Side-chain recognition between a minibinder and an MPN domain-containing protein

A leucine projected from a helix of the target, an MPN domain-containing protein from Chloroflexota. Other nonpolar side chains lay around it, with several glutamates farther along the helix and tyrosines in nearby loops. This surface was the site for a helical minibinder of 63 residues.

Target sequence: MESLKLLRRHLQEMQDHIFQNLPEEACGMLGGRENQVNVVIPITNQAHSPVRYYMEPVEMLKAFEWLEEIQMEMIATFHSHPLGPLQPSETDIQEFAYPGTAMLIWSPVYENHWDVKGFIIEGSDYREIPLIVLES

Starting binder sequence: MDRSLSRRARRRARIRDLLARQPGITEEDVRRAVEEFFETSGGEDNDEEERRALEEELQALIQ

A model of the two together, with the target as the first chain:
Amino acid sequence: MESLKLLRRHLQEMQDHIFQNLPEEACGMLGGRENQVNVVIPITNQAHSPVRYYMEPVEMLKAFEWLEEIQMEMIATFHSHPLGPLQPSETDIQEFAYPGTAMLIWSPVYENHWDVKGFIIEGSDYREIPLIVLES
Amino acid sequence: MDRSLSRRARRRARIRDLLARQPGITEEDVRRAVEEFFETSGGEDNDEEERRALEEELQALIQ
């Protein structure tokens, strides 16, 4: 995957979920086809932690089933780093087990200003991919 | 042999595999989620048929 396409409203949906869960990390799934996001699926962070996330397993299962039913797939995960940084942690890199799936990370970059970046995890490393924001 | 049931079984096996890949997930968590999902979706085939039937009725009313 060389880039991920999403709508402004998808960014807003992720941000709303993240802000509702502060100061804990928030997480979820992005469903779509190829590199086009079509749906944002907020998932409960069962870790209830400002520095770790663990998606609630029943919610994940339901999300995978629903995506299959609408002929989509998980093309990205997203989670927040309320304490920074705006990049994958060593744990994120070592434990991510969905090859080819993007990882979106939200983090504050300065006082109350949040940003988001997309990454592909490759072995013990990662590369950033562009997020292409479409207005429709 | 009912090919739609076999397809559903393969779909659910694939989804179980995807769930099992989450870092830190235990076999107990996977098993519990699958059991809870099947109970919640045990009537989902009936609900889907009912939803589909309703959609067809609404379509006819609109036309």
């Amino acid at each position: 995957m060389e880039s991920l396409k999403l709508l402004r409203r998808h960014l807003q949906e992720m941000q709303d979920h993240i802000f509702q869960n502060l100061p804990e990390e928030a997480c979820g799934m992005l469903g779509g086809r190829e590199n086009q996001v079509n749906v944002v699926i907020p998932i409960t962070n069962q870790a209830h932690s400002p520095v770790r996330y663990y998606m609630e397993p029943v919610e994940m299962l339901k999300a995978f089933e629903w995506l299959e039913e609408i002929q989509m797939e998980m093309i990205a995960t997203f989670h927040s780093h309320p304490l920074g940084p705006l990049q994958p942690s060593e744990t994120d890199i070592q434990e991510f087990a969905y090859p080819g799936t993007a990882m979106l990370i939200w983090s504050p970059v300065y006082e109350n200003h949040w940003d988001v970046k997309g990454f592909i995890i490759e072995g013990s490393d990662y590369r950033e991919i562009p997020l292409i924001v479409l207005e429709s | 042999m009912d090919r739609s049931l076999s397809r559903r079984a393969r779909r659910r096996a694939r989804i179980r595999d995807l769930l099992a890949r989450q870092p830190g997930i235990t076999e107990e968590d996977v098993r519990r989620a699958v059991e809870e999902f099947f109970e919640t979706s045990g009537g989902e085939d009936n609900d889907e048929e009912e939803r589909r039937a309703l959609e067809e009725e609404l379509q006819a009313l609109i036309q």

All structures and changes in binding described here were computed, and none was measured. The leucine was target L61, and the starting binder faced the site with its first two helices and the loop between them. Each candidate was made from the current lead, the best design up to that point, and compared with it.

The first candidate carried R11K, in the binder's first helix, where the arginine had formed a salt bridge with target E65 and rested against target E68. Our model suggested that R11K hindered recognition of the target. No reliable bound arrangement emerged, and the mutation was dropped. Since lysine preserved the charge, the reach or broad hydrogen-bonding head of arginine probably mattered.

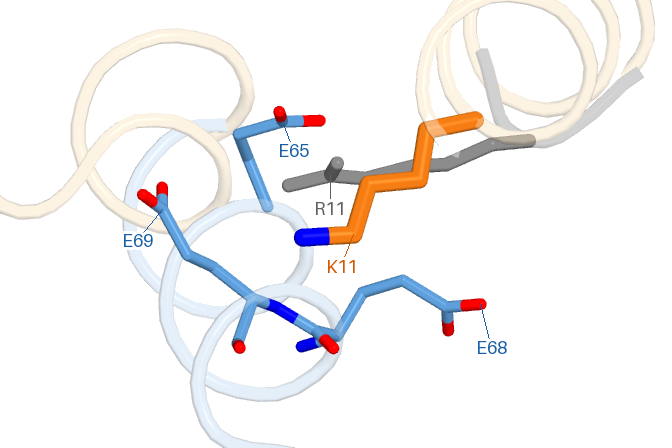
R11K laid onto the earlier pose, with the old side chain gray, the new one orange, and target E65, E68 and E69 blue. Each close-up shows one of several predicted models, with close polar atoms joined by dashes; only those that persist from model to model count as bonds in the text.

One turn along, R14I replaced an arginine that had paired with target E68. This pushed predicted binding sharply downward. The variant could not be placed with confidence and was set aside. The starting interface may have depended on that salt bridge, with too little support elsewhere to spare it.

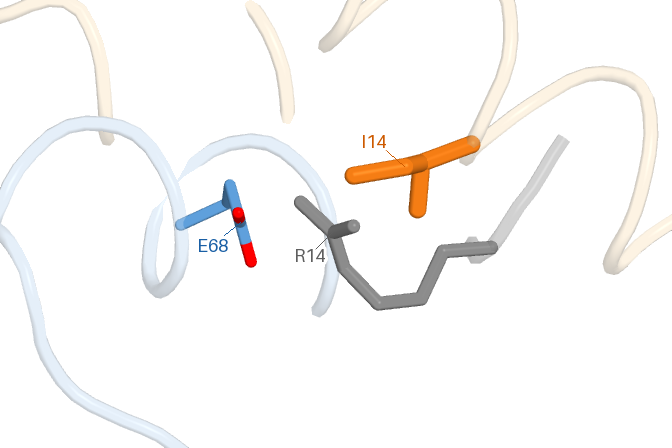
R14I superimposed on the earlier pose, beside target E68.

R21P changed a residue at the end of the first helix that had lain against target Y98. In the prediction, the variant seemed to bind far less strongly than the current lead, and its position was uncertain. Proline lacks a backbone amide hydrogen, so it may have distorted the helix end as well as removing the contact.

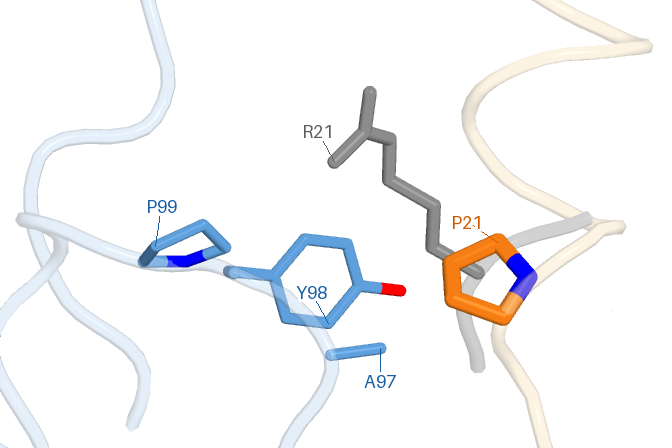
R21P near target A97, Y98 and P99.

The next candidate combined R11H/R14H/L18V/V34I. The binder's arginines had paired with target E65 and E68, its L18 had touched target F64 and Y98 and made a backbone hydrogen bond to the latter, and its V34 had grazed target L61. The model suggested that the combination severely hindered recognition. No dependable complex was obtained. Loss of the salt bridges was a plausible cause, although no single mutation could be blamed, and the starting design remained the current lead.

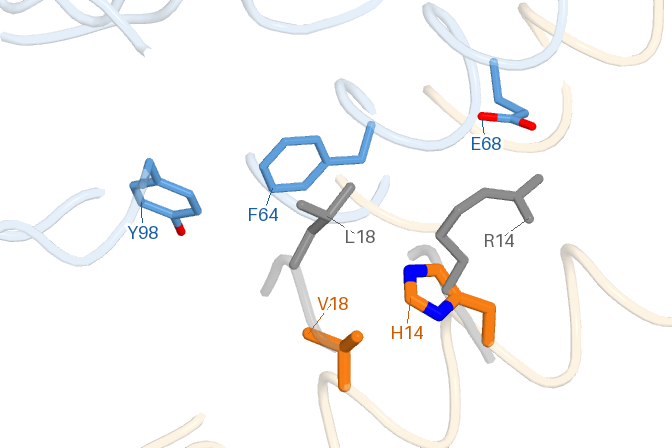
L18V and R14H laid onto the earlier pose, with target F64, E68 and Y98.

In the second helix, E36Y replaced a glutamate that had leaned on target V58. The mutation pushed predicted binding upward, and this candidate became the current lead. The tyrosine lay against target L61, K62 and E65 and formed a hydrogen bond with E65. The binder also shifted: among other changes, its L18 reached target L61 while its I15 left target F64 and E68. A neutral ring with a polar tip probably suited this border between nonpolar and acidic surface better than a carboxylate did.

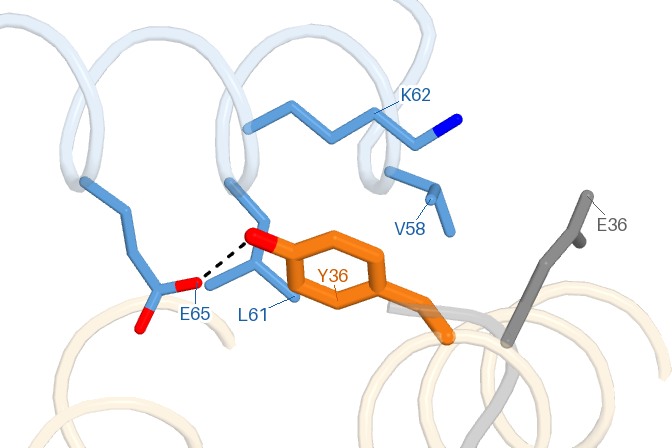
E36Y with target V58, L61, K62 and E65.

P23V altered the binder's connecting loop, where proline had touched target E95 and made a backbone hydrogen bond to target Y54. The modelled variant seemed to bind about as strongly as the current lead and was not retained. Valine kept the hydrogen bond but lost the E95 contact, which apparently contributed little.

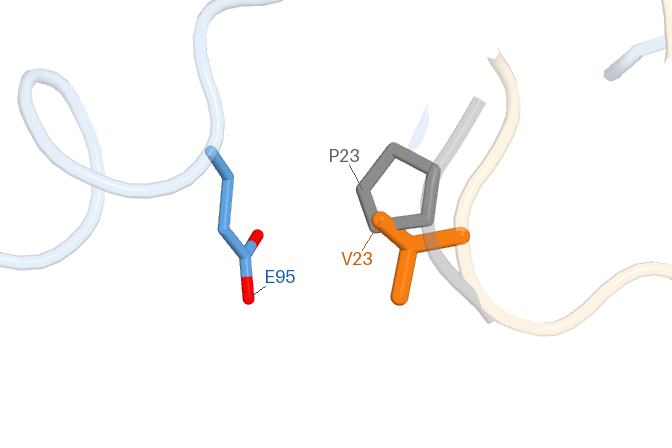
P23V beside target E95.

R32S shortened a second-helix residue that had formed a salt bridge with target E56 and touched target V58. Our model suggested that the mutation hindered recognition. Serine still met V58, but the salt bridge was gone, as was the packing of binder R14 against target E68. The lost charge pair was the likeliest explanation, and arginine stayed.

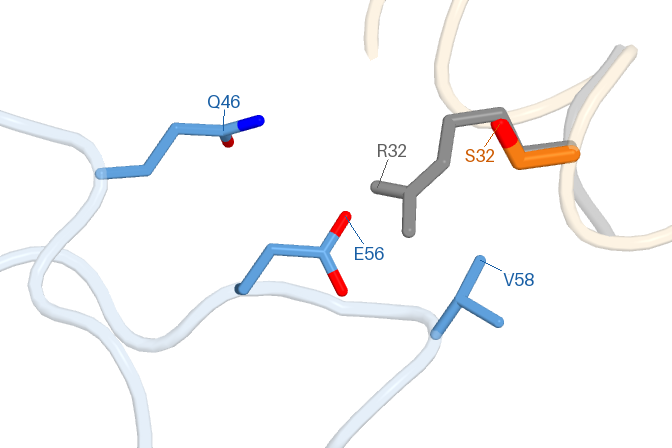
R32S with target Q46, E56 and V58.

I15Y introduced a ring where the binder's isoleucine had rested on target L61. This moved computed binding downward, and the mutation was discarded. The new tyrosine kept the L61 contact and both touched and hydrogen-bonded to target E65, but binder Y36 lost its own hold on E65. The two tyrosines appeared to compete for one partner, so that a new bond came at the cost of an existing one.

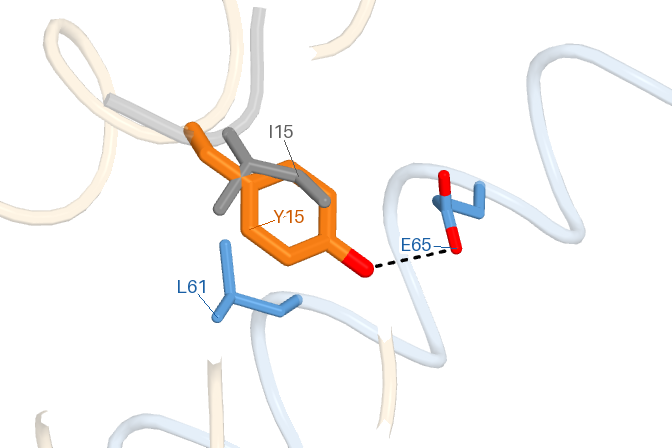
I15Y next to target L61 and E65.

A33L enlarged a second-helix alanine that had only brushed target V58 and L61. The variant was predicted to bind far more strongly than the current lead and took its place, carrying E36Y along. Leucine fitted against target P57, V58 and L61, probably burying nonpolar surface that a methyl group could not cover. The first helix's contacts changed too: binder R14 now lay against target L61 and F64, while binder L18 exchanged those two for target P57.

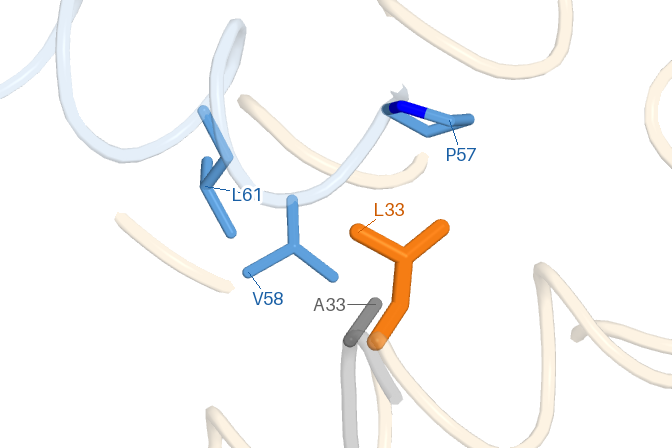
A33L with target P57, V58 and L61.

R14K/Q22V/P23A/D29F spanned both helices and the loop. Binder R14 had touched target L61 and F64 and paired with E68, while binder Q22 had met target Y54 and the M55 backbone, and binder P23 target E95. Binder D29 had hydrogen-bonded to target Q46 and Y54 and touched P57, close to the like charge of E56. The model suggested that these mutations greatly hindered recognition, and it gave no trustworthy placement. Lost hydrogen bonds may have outweighed any relief of repulsion, but the effects could not be separated, and none of the mutations was kept.

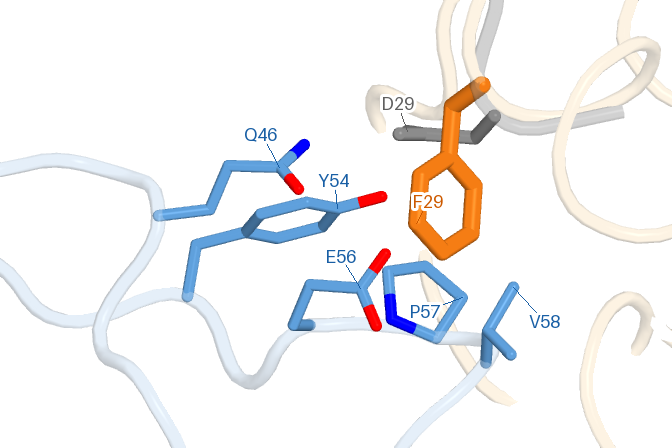
D29F superimposed on the earlier pose, among target Q46, Y54, E56, P57 and V58.

Q59F lay in the binder's third helix, where glutamine had made no lasting contact with the target. Predicted binding basically went nowhere. Phenylalanine likewise found no partner, and the current lead stood.

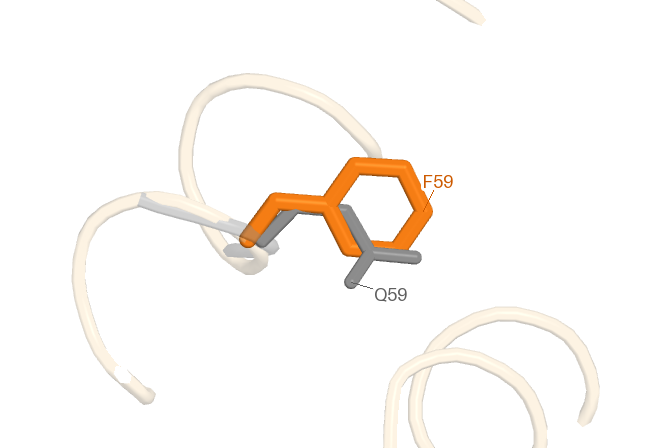
Q59F, with no target residue near enough to be drawn.

I15L exchanged the binder isoleucine on target L61 for its isomer. In the model, this variant seemed to bind more strongly than the current lead, and it was carried forward. Leucine only skimmed L61, so the contacts did not explain the gain. Its greater preference for helical structure may have helped.

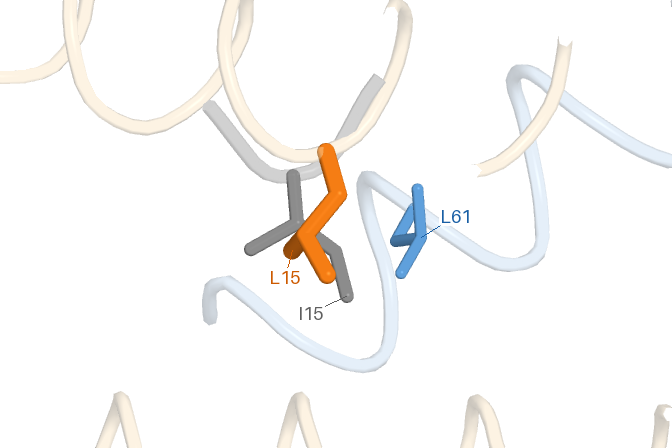
I15L beside target L61.

T26V removed a hydroxyl from a binder loop residue in marginal contact with target Y54. Our model suggested that recognition was essentially unaffected, and the mutation was not adopted. Valine had no steady contact, and a new hydrogen bond between binder R32 and target Q46 brought no evident benefit.

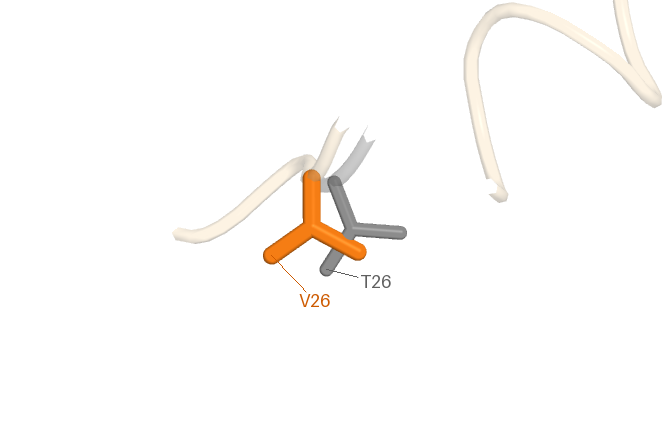
T26V, with no target residue within drawing range.

D47T changed a third-helix aspartate that had no regular partner on the target. It left computed binding about where it was. Threonine also stayed out of the interface, which probably explained the indifference, and aspartate was retained.

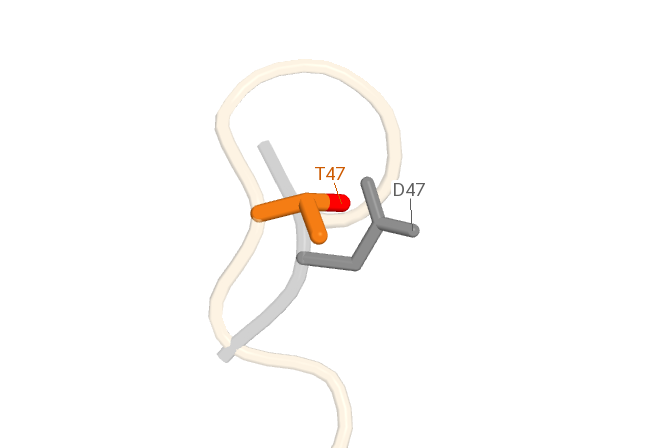
D47T, with no target residue close enough to show.

L33V trimmed the binder leucine that had covered target P57, V58 and L61. The modelled variant seemed to bind less strongly than the current lead, so leucine stayed. Valine reached only P57, and gains elsewhere, including a salt bridge from binder R14 to target E68, did not make up the difference. Together with the result for alanine, this implied that the position needed enough length to span the patch.

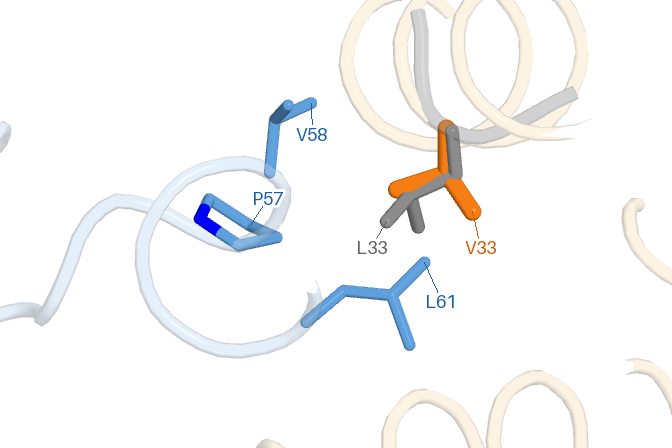
L33V with target P57, V58 and L61.

Q59F was tried again, now alongside I15L, with the binder's glutamine still outside the interface. The model suggested no appreciable effect on recognition. The ring again made no persistent contact, and the current lead was unchanged.

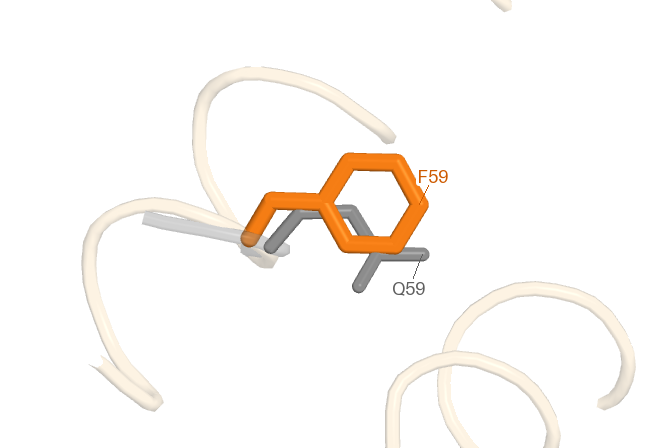
Q59F in this candidate, with no target residue near enough to appear.

Another candidate carried R11M/L18K/P23A/D29N. Binder R11 had paired with target E65, binder L18 had rested on target P57, M60 and L61, and binder P23 had touched target E95. Binder D29 had hydrogen-bonded to target Q46 and Y54. Together the mutations drove predicted binding steeply downward, left no convincing complex, and were rejected. Placing a charge against nonpolar surface while removing a salt bridge was a likely cause, though neither change was tested alone.

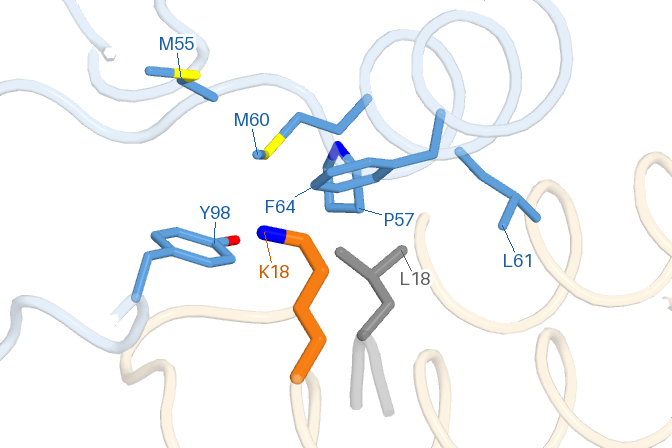
L18K among target M55, P57, M60, L61, F64 and Y98.

M1L altered the binder's first residue, a methionine that had no consistent contact with the target. The modelled variant seemed to bind about as strongly as the current lead. Leucine did not engage the target either, which probably accounted for the result, and methionine was kept.

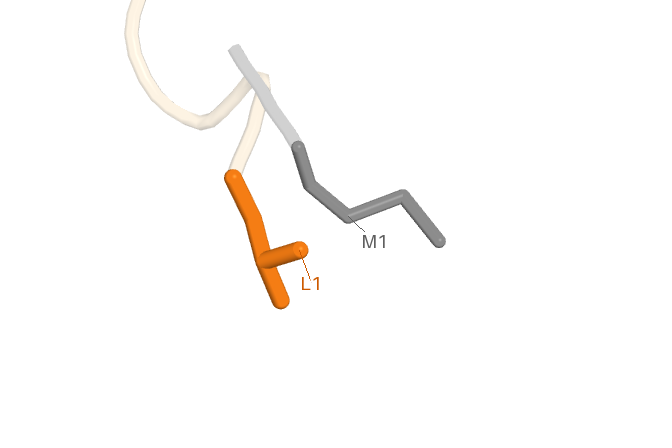
M1L, with no target residue close enough to be drawn.

In R14I/L19V/F38M/Q59F, only the binder's arginine had been in steady contact, lying against target L61 and F64. Our model suggested that the combination enhanced recognition, and it became the current lead. Isoleucine met target F64, E65 and E68, while the other new residues made no lasting contact. Binder R7 gained a salt bridge with target E69 and binder L15 settled on target L61, although binder D29 lost its bond to target Q46, among other shifts. No single mutation could take the credit. R14I alone had been very unfavorable in the starting design, but the arginine it replaced here no longer formed a salt bridge, and the more extensive second-helix packing may have made it dispensable.

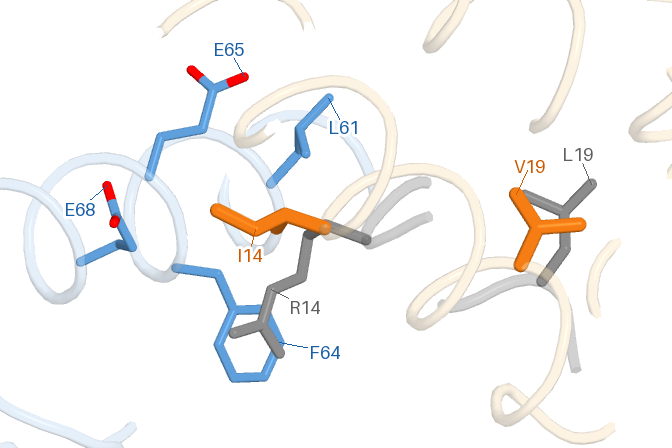
R14I and L19V with target L61, F64, E65 and E68.

That candidate was the best of the series. It differed from the starting design by R14I/I15L/L19V/A33L/E36Y/F38M/Q59F and was predicted to bind far more strongly, through a confidently modelled interface.

Final binder sequence: MDRSLSRRARRRAILRDLVARQPGITEEDVRRLVEYFMETSGGEDNDEEERRALEEELFALIQ

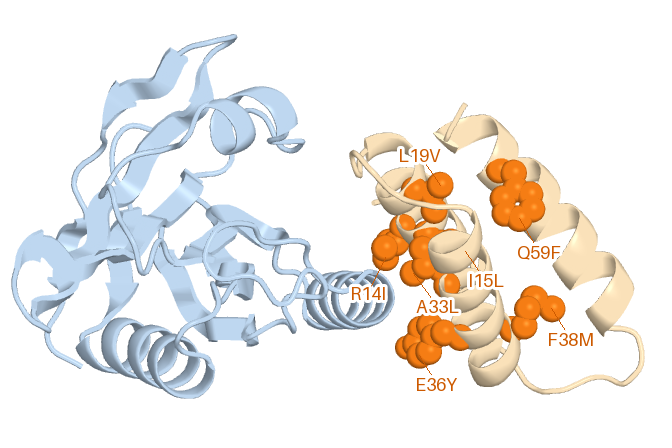
The whole final complex, with the target pale blue, the binder pale orange, and the side chains that differ from the start as orange spheres.

The predictions favored a binder that covered the nonpolar patch around target L61 and met its acidic rim with arginines. In the second helix, this meant leucine at position 33, long enough to span target P57, V58 and L61, and tyrosine at 36, which rested on the same patch and hydrogen-bonded to target E65. Binder L15 and L18 completed the cover from the first helix. At the rim, the model preferred arginine at binder positions 11 and 32, paired with target E65 and E56. Binder R3, R7 and R10 added salt bridges to target E68 and E69, binder R21 lay on target Y98, and binder D29 bonded to target Y54, although the separate worth of these contacts was uncertain.

The predictions disfavored a short side chain at binder position 33, a competing tyrosine at 15, lysine at 11, serine at 32 and proline at 21, as well as combinations that disturbed several established contacts at once. Isoleucine at 14 was accepted only in a design already changed elsewhere. Single mutations outside the interface made little predicted difference.